# Side-chain chemistry at a minibinder interface with a secreted protein

The site considered here poses a problem of mixed chemistry. Its strands and loops place aliphatic and aromatic side chains beside glutamates, so a binder has to cover nonpolar surface while leaving charged groups with water or a partner. The target is a secreted protein, or possibly one domain of it, and the binder is a 68-residue minibinder that meets it with two helices.

Target sequence: MLGAAAALALSVPGSAYAAEGVLVINGQTYEDPSGCYPVDWFPTSVANNTDAIAEVHSGPDCTGQVEWLVYPGETYHTETAQSVFIL

Starting binder: SLSRKERVEVYNEVREKILEAYHNGKISEEEYQKILREFLREIFRYEQRGENLSKEELKRRLERKFLS

Predicted complex (target, then binder):
Amino acid sequence: MLGAAAALALSVPGSAYAAEGVLVINGQTYEDPSGCYPVDWFPTSVANNTDAIAEVHSGPDCTGQVEWLVYPGETYHTETAQSVFIL
Amino acid sequence: SLSRKERVEVYNEVREKILEAYHNGKISEEEYQKILREFLREIFRYEQRGENLSKEELKRRLERKFLS
């Protein structure tokens, strides 16, 4: 009895490219993040424990000004950011 | 080389000009949203590449790409 290899139901990230590591926004963790993540309360911290740069935005859904760029290994504190973009 | 603060200033200058074009009716809301998404991705790519353009060179590149 030859079974075809079952196609594994893979956890496929929503992007072919995702940052490796953990993005932490005010205690909420996002493993291997890709896309735009909300900031739900203030004051907040954005800890970038990934290999990619995170963009901190003043508006929701990664709109508004770039408030700061958070490089790998950095933590940024804010009372004004509303979202974080990372690829 | 250009500091991170100076790069952020350039990004925000260009973003404000994109917003101005939308506000003045030069581009539609759909075009504006598309341009902003592409702009965010270009910021990411530029930062990841580690290029070392001057402030004016970076500004000109972004303006030419997004404010043609």

Structures and binding changes alike are computed predictions, not laboratory measurements. Each step makes several substitutions in the binder and is compared with the parent, the best design up to that point.

## The starting contacts of the two helices

Step 1. The V8W, E16Y and E47I substitutions are predicted to reduce affinity sharply. In the parent, V8 of helix 1 rests on target V66, W68 and L69, E47 of helix 2 hydrogen-bonds to target Y71, and E16 is peripheral. The variant cannot be placed reliably, so crowding by tryptophan and loss of the hydrogen bond are only possible causes.

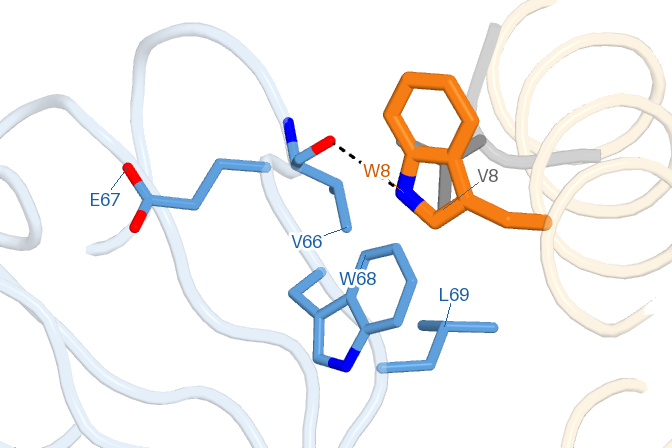
Binder V8W beside target V66, E67, W68 and L69, with the old side chain gray, the new one orange and target residues blue. Dashes in these pictures mark polar contacts in a single prediction; the discussion ignores those that don't recur across predictions.

Step 2. The expectation is that V10I, A21M and F44A greatly weaken binding. Binder V10 and A21 make no lasting target contact, whereas F44 lies against target A52 and L87. No dependable pose emerges, but removal of the ring is the likeliest explanation.

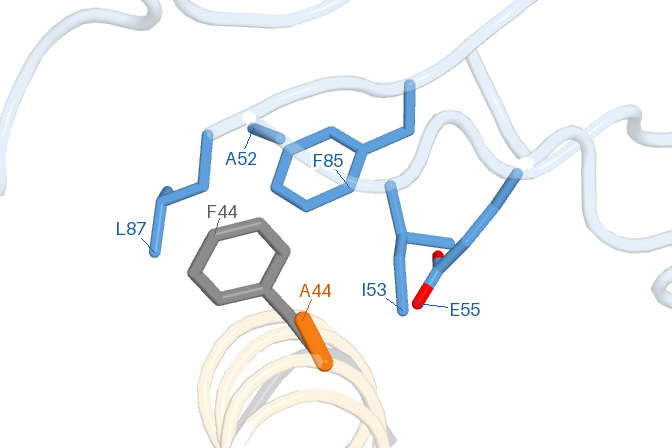
Binder F44A with target A52, I53, E55, F85 and L87.

Step 3. The predicted outcome for R4V, R15M and E16Y, relative to the parent, is a large loss. Binder R4 lies along target W68, L69 and Y71, hydrogen-bonds to the L69 backbone and forms a salt bridge with target E74. Binder R15 bonds to the backbone of target G64. Valine and methionine side chains cannot supply these polar interactions, which may be why the variant finds no clear pose.

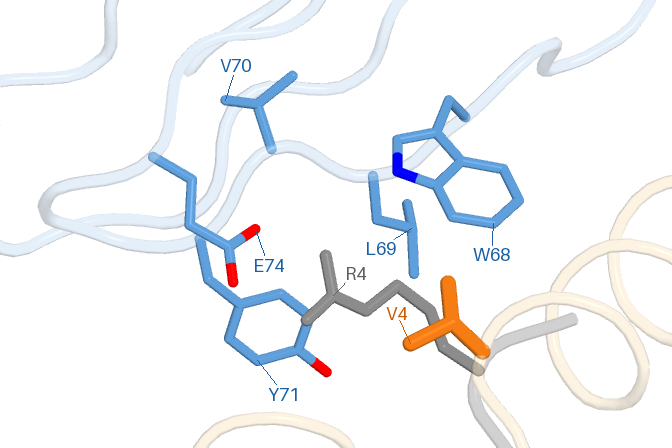
Binder R4V with target W68, L69, Y71 and E74.

Step 4. The modelled effect of V8I and L40Q on target engagement is a large improvement. Binder I8 meets target V66, W68 and L69 as valine did, perhaps filling the space better with its extra carbon. Binder Q40 keeps leucine's contact with target F85 but leaves H57. Elsewhere, binder Y11 reaches target L69 and binder R15 forms a salt bridge with target E55, while binder R7 loses its hydrogen bond to target Y71. Neither substitution can be credited alone, and both are carried forward.

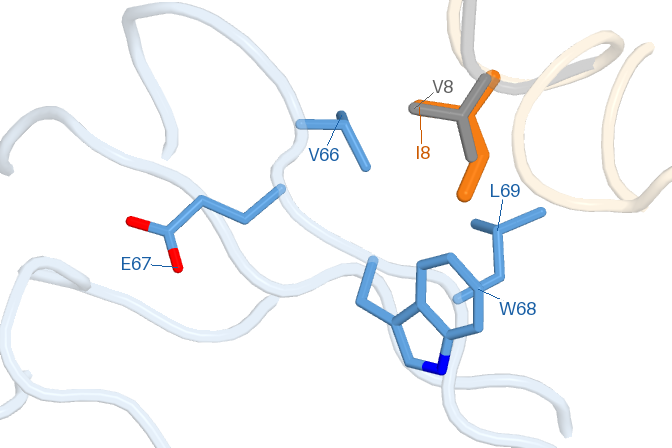
Binder V8I with target V66, W68 and L69.

## Around target E55 and E74

Step 5. The K5V and R15H substitutions lower predicted affinity substantially. Binder V5 gains packing on target W68, but H15 bonds to the backbone of target G64 in place of the salt bridge to E55. The pose shifts, and binder Y11 leaves target L69. Histidine, shorter than arginine and mostly uncharged, is probably a poor partner for the glutamate.

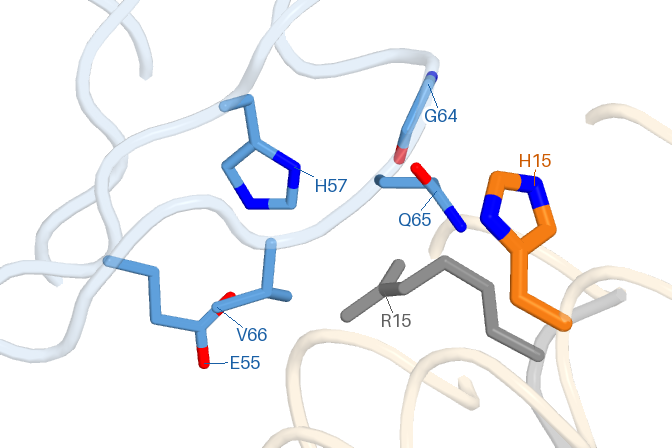
Binder R15H with target E55, H57 and G64.

Step 6. R4Y, N12H and R41W are expected to weaken binding severely. In the parent, R4 pairs with target E74, N12 hydrogen-bonds to the backbone of target V66, and R41 touches target L87. Rings may fit these polar positions badly, although there is no trustworthy pose to confirm it.

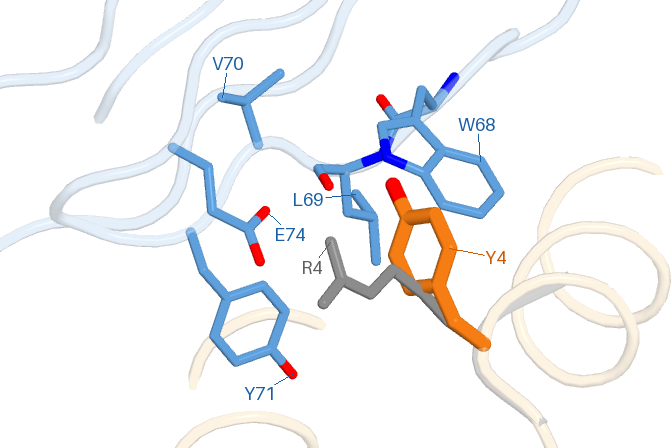
Binder R4Y in superposition, with target W68, L69, Y71 and E74.

Step 7. For R4V and Q40R, the computed outcome against the parent is a loss. Binder V4 retains only target W68, giving up the backbone bond and the salt bridge to target E74. Binder R40 stays on target F85 and adds a salt bridge to E55, which apparently does not compensate.

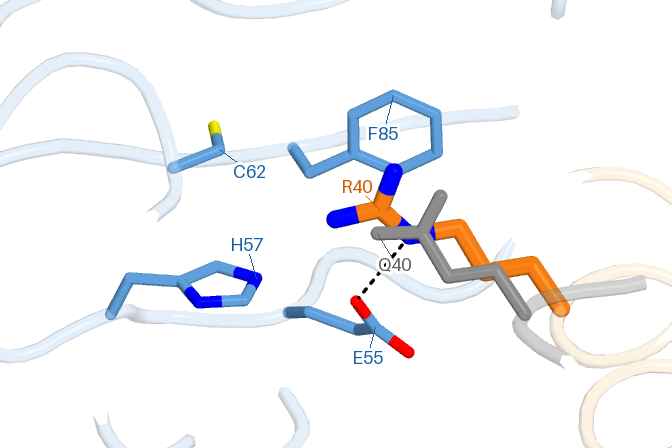
Binder Q40R with target E55, H57 and F85.

Step 8. With R4E, N12Q and F44E, predicted engagement falls far below that of the parent. The variant's placement is uncertain, but the parent's geometry would put binder E4 near target E74, and binder E44 near target E55 and L87. Charge repulsion is a plausible cause, and the longer binder Q12 may also misalign a backbone hydrogen bond.

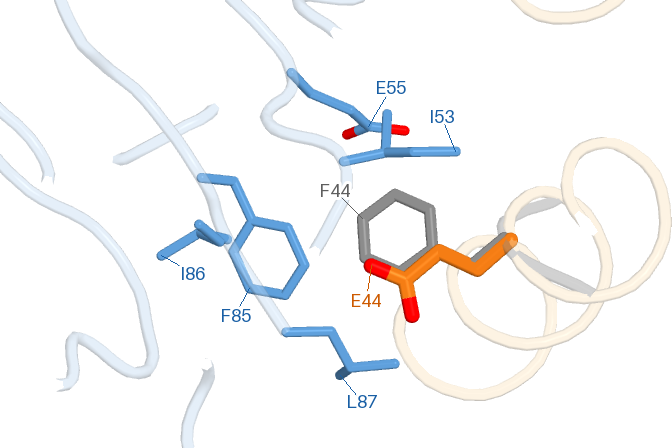
Binder F44E in superposition, with target I53, E55, F85 and L87.

## The target surface at V66, W68 and L69

Step 9. The I8K and E47F substitutions are predicted to reduce affinity greatly. Binder K8 touches target W68 but loses V66 and L69, suggesting that a charge is ill suited to this nonpolar patch. Binder F47 still meets target Y71 but cannot hydrogen-bond to it, and contact with target I53 and L69 also goes.

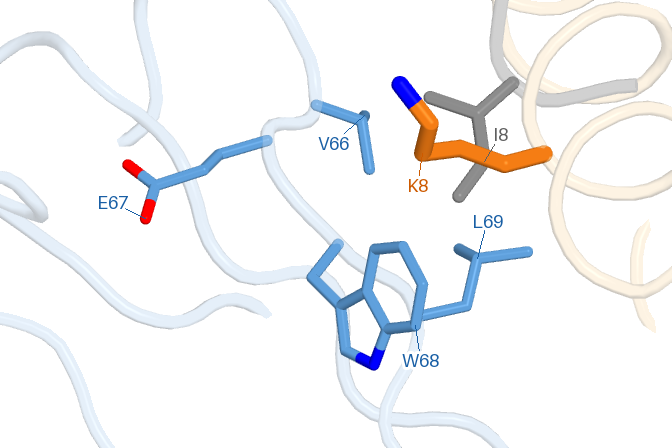
Binder I8K with target V66, W68 and L69.

Step 10. The expectation for R4E and R15V is much weaker binding. The parent's arginines pair with target E74 and E55, and here one charge is reversed and the other removed. No reliable pose results, consistent with the two salt bridges helping to orient helix 1.

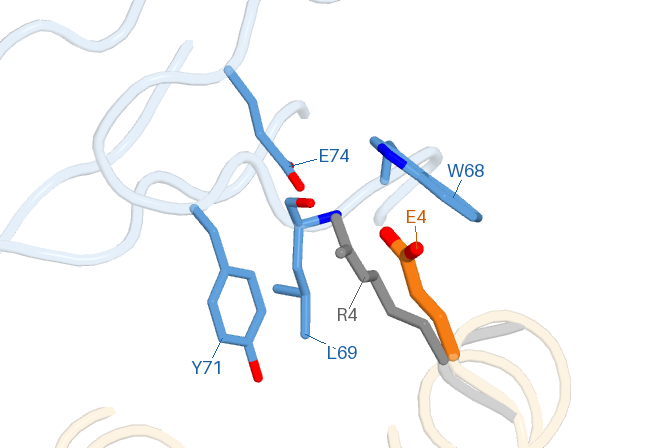
Binder R4E in superposition, with target W68, L69, Y71 and E74.

Step 11. The modelled outcome for I8V, Q40L and F44E, set against the parent, is a heavy loss. The first two undo step 4, and binder V8 no longer reaches target W68, although binder L40 touches target E55, F85 and L87. Binder E44 turns from target E55 and L87 to bond with the I53 backbone. The reversions and the loss of the ring may both contribute.

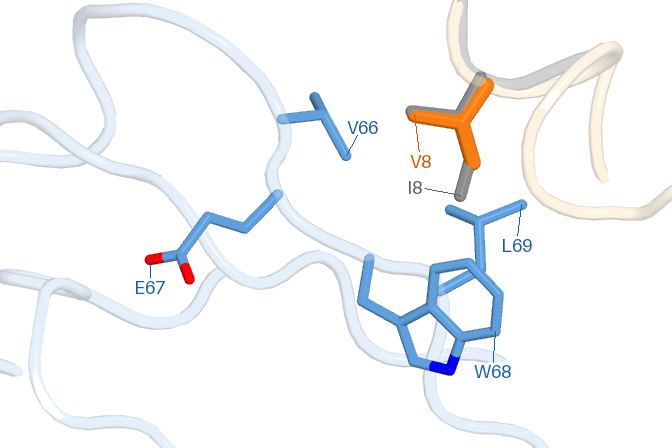
Binder I8V with target V66, W68 and L69.

Step 12. The computed effect of K5W, I8H and E47F on engagement is a steep reduction. Binder W5 and H8 both touch target W68, but H8 exchanges packing on target V66 and L69 for a hydrogen bond to the V66 backbone. Binder F47 again lacks the bond to target Y71. The new contacts seem a poor trade for those surrendered.

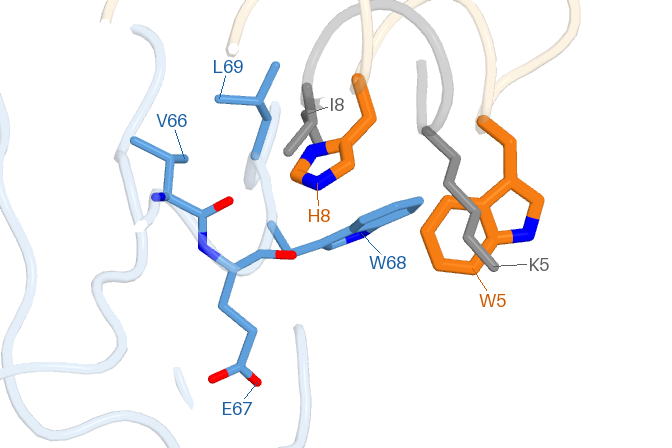
Binder I8H and K5W with target V66, W68 and L69.

## Target Y71 and the adjoining strand

Step 13. The E13Q, F44Y and E47D substitutions are about neutral for predicted affinity, and the parent is retained. Binder position 13 stays out of contact. The ring at binder position 44 moves from target E55 and L87 to Y71 and P72, while binder D47 keeps the hydrogen bond to Y71 but no longer reaches target I53 or L69. The two arrangements appear comparable.

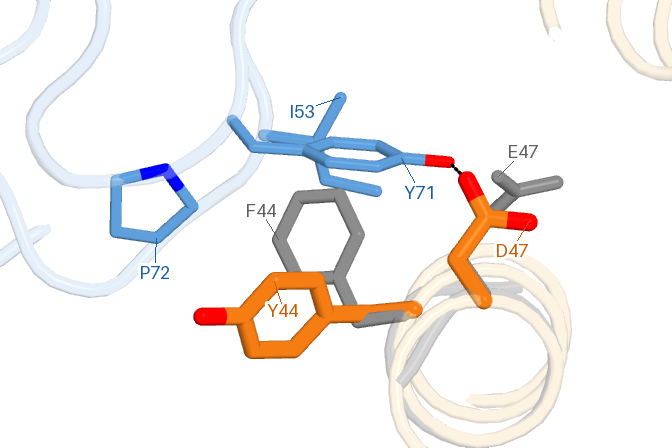
Binder F44Y and E47D in superposition, with target I53, Y71 and P72.

Step 14. I8L, N12I and R15H are expected to weaken binding markedly. Leucine preserves nonpolar character, but binder I12 has no amide to bond with the backbone of target V66, and H15 is unlikely to maintain the salt bridge to target E55. Without a credible pose, these polar losses remain an inference.

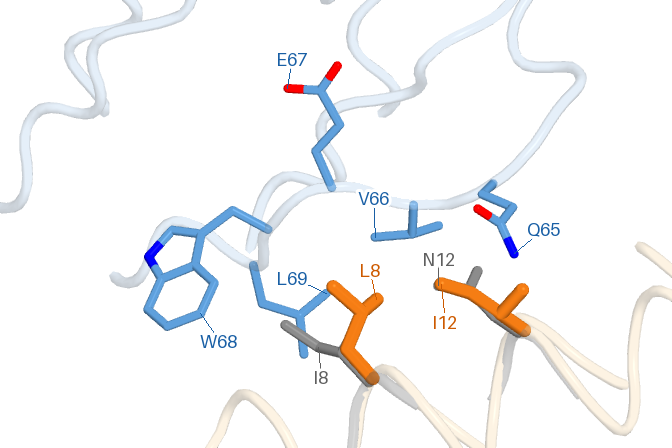
Binder I8L and N12I in superposition, with target Q65, V66, W68 and L69.

Step 15. The predicted outcome for K5Q, I8L and F44Y is essentially a tie with the parent, which stays in place. Binder L8 covers target V66, W68 and L69 as isoleucine does, suggesting that leucine is not the main difficulty in step 14. Binder Q5, like lysine, only grazes target W68, and binder Y44 again moves to target Y71 and P72.

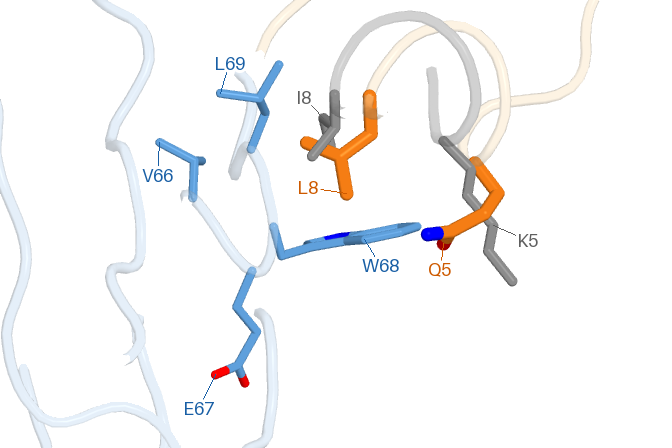
Binder I8L and K5Q with target V66, W68 and L69.

Step 16. With R7L, Q33A and F44Y, modelled engagement improves, and all three are carried forward. Binder Y44 settles on target Y71 and P72, but it does so in two neutral steps as well. Binder L7 skims target Y71 as arginine did, and binder A33 comes into marginal contact with target L87. The contacts do not clearly explain the gain.

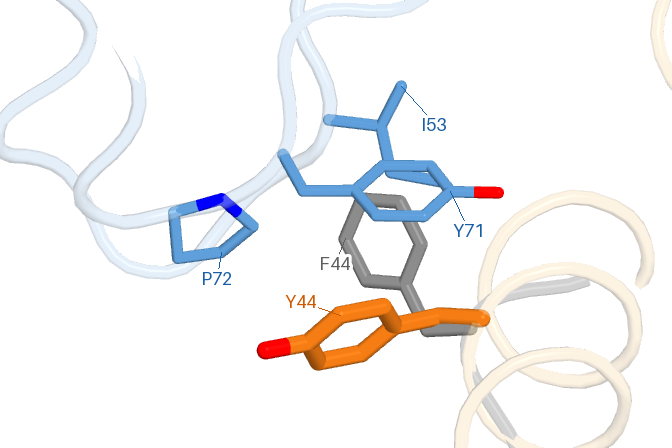
Binder F44Y in superposition, with target I53, Y71 and P72.

Step 17. The R4F, K5W and L36F substitutions cut predicted affinity sharply. Binder F4 keeps only target W68, W5 makes no stable contact, and F36 touches target F85 and L87 just as leucine did. Hydrogen bonds from binder Q40 to target E55 and from binder E47 to target Y71 also disappear. Aromatic bulk seems unable to replace the lost polar interactions.

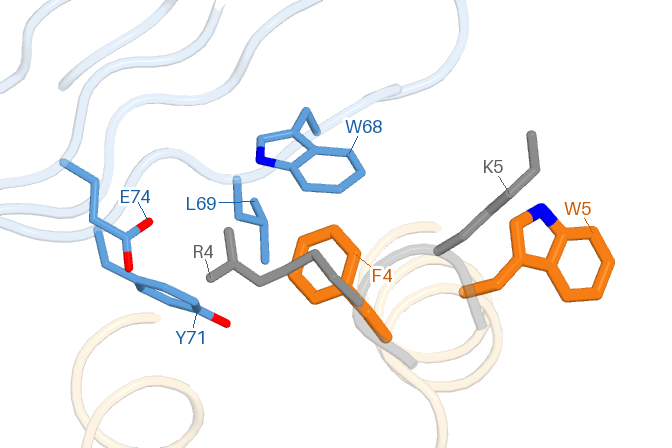
Binder R4F and K5W with target W68, L69, Y71 and E74.

Step 18. The expectation is that K5H, R15P and E47D greatly weaken binding. Binder H5 rests on target W68 and D47 keeps the bond to target Y71, but P15 loses the salt bridge to target E55. The pose shifts, and binder L36 leaves target F85. Proline, which lacks a backbone amide hydrogen, may also distort helix 1.

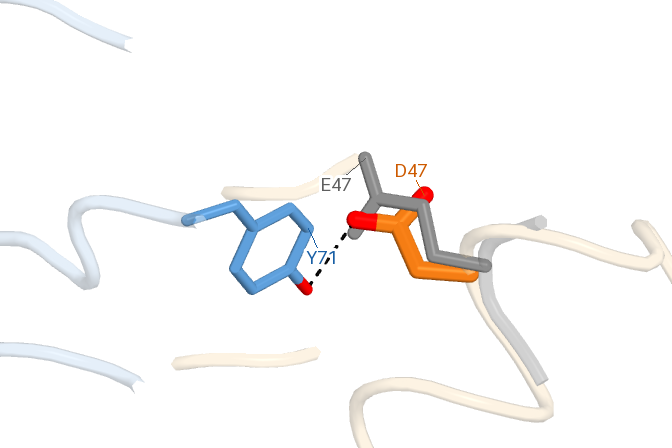
Binder E47D with target Y71.

Step 19. The computed outcome for K5R, K34E and E47D, compared with the parent, is a gain, and all three are kept. Binder R5 lies against target W68, which lysine scarcely reached, and arginine's flat, charged end generally suits an aromatic ring. Binder D47 preserves the bond to target Y71, E34 stays off the interface, and Y44 leaves target P72. The W68 contact is a plausible source of the gain, but no variant isolates it.

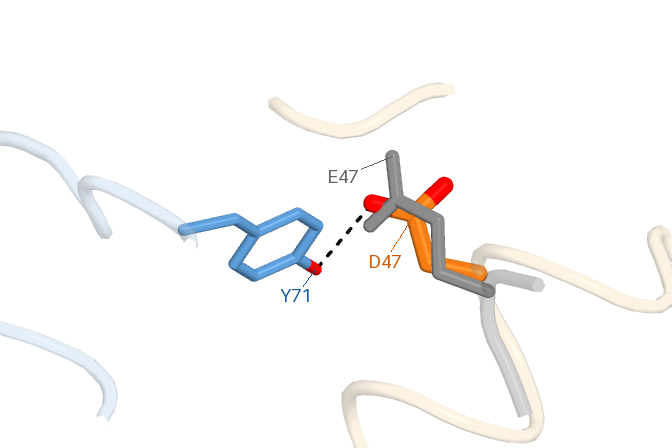
Binder E47D beside target Y71.

## The interface as a whole

The best design is that of step 19, which is predicted to bind far better than the start and has a confidently modelled interface. It carries K5R, R7L, V8I, Q33A, K34E, L40Q, F44Y and E47D.

Final binder: SLSRRELIEVYNEVREKILEAYHNGKISEEEYAEILREFQREIYRYDQRGENLSKEELKRRLERKFLS

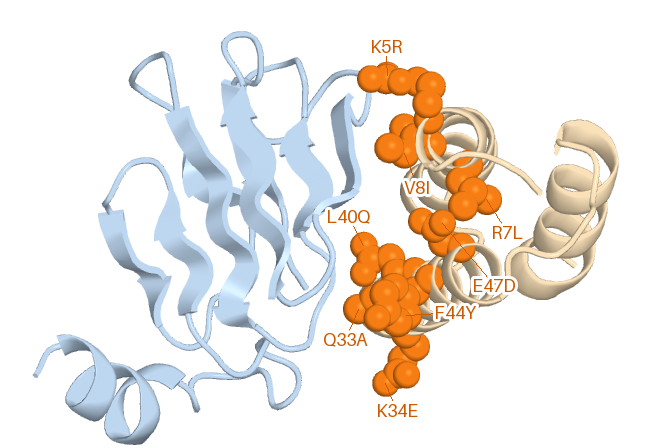
The final complex, with the target pale blue, the binder pale orange and side chains that differ from the start as orange spheres.

On helix 1, the predictions favor an aliphatic side chain flanked by specific polar groups. Binder position 8 suits isoleucine against target W68 and L69, with leucine apparently tolerated. Arginines at positions 4 and 15 pair with target E74 and E55, and binder R4 and N12 hydrogen-bond to the target backbone at L69 and V66. Every variant replacing R4, N12 or R15 fares worse, though always with other substitutions present. Binder Y11 adds a hydrogen bond to target E55, and binder R5 adds packing on target W68.

On helix 2, the favored design places binder L36 on target F85 and L87, binder R37 on target L87, and binder Q40 within hydrogen-bonding reach of target E55. Position 44 suits tyrosine or phenylalanine, and position 47 an aspartate or glutamate that can bond to target Y71.

The predictions argue against charged, polar or very large residues at binder position 8, alanine or glutamate at 44, nonpolar residues at 47, and trading the arginine salt bridges for hydrophobic bulk.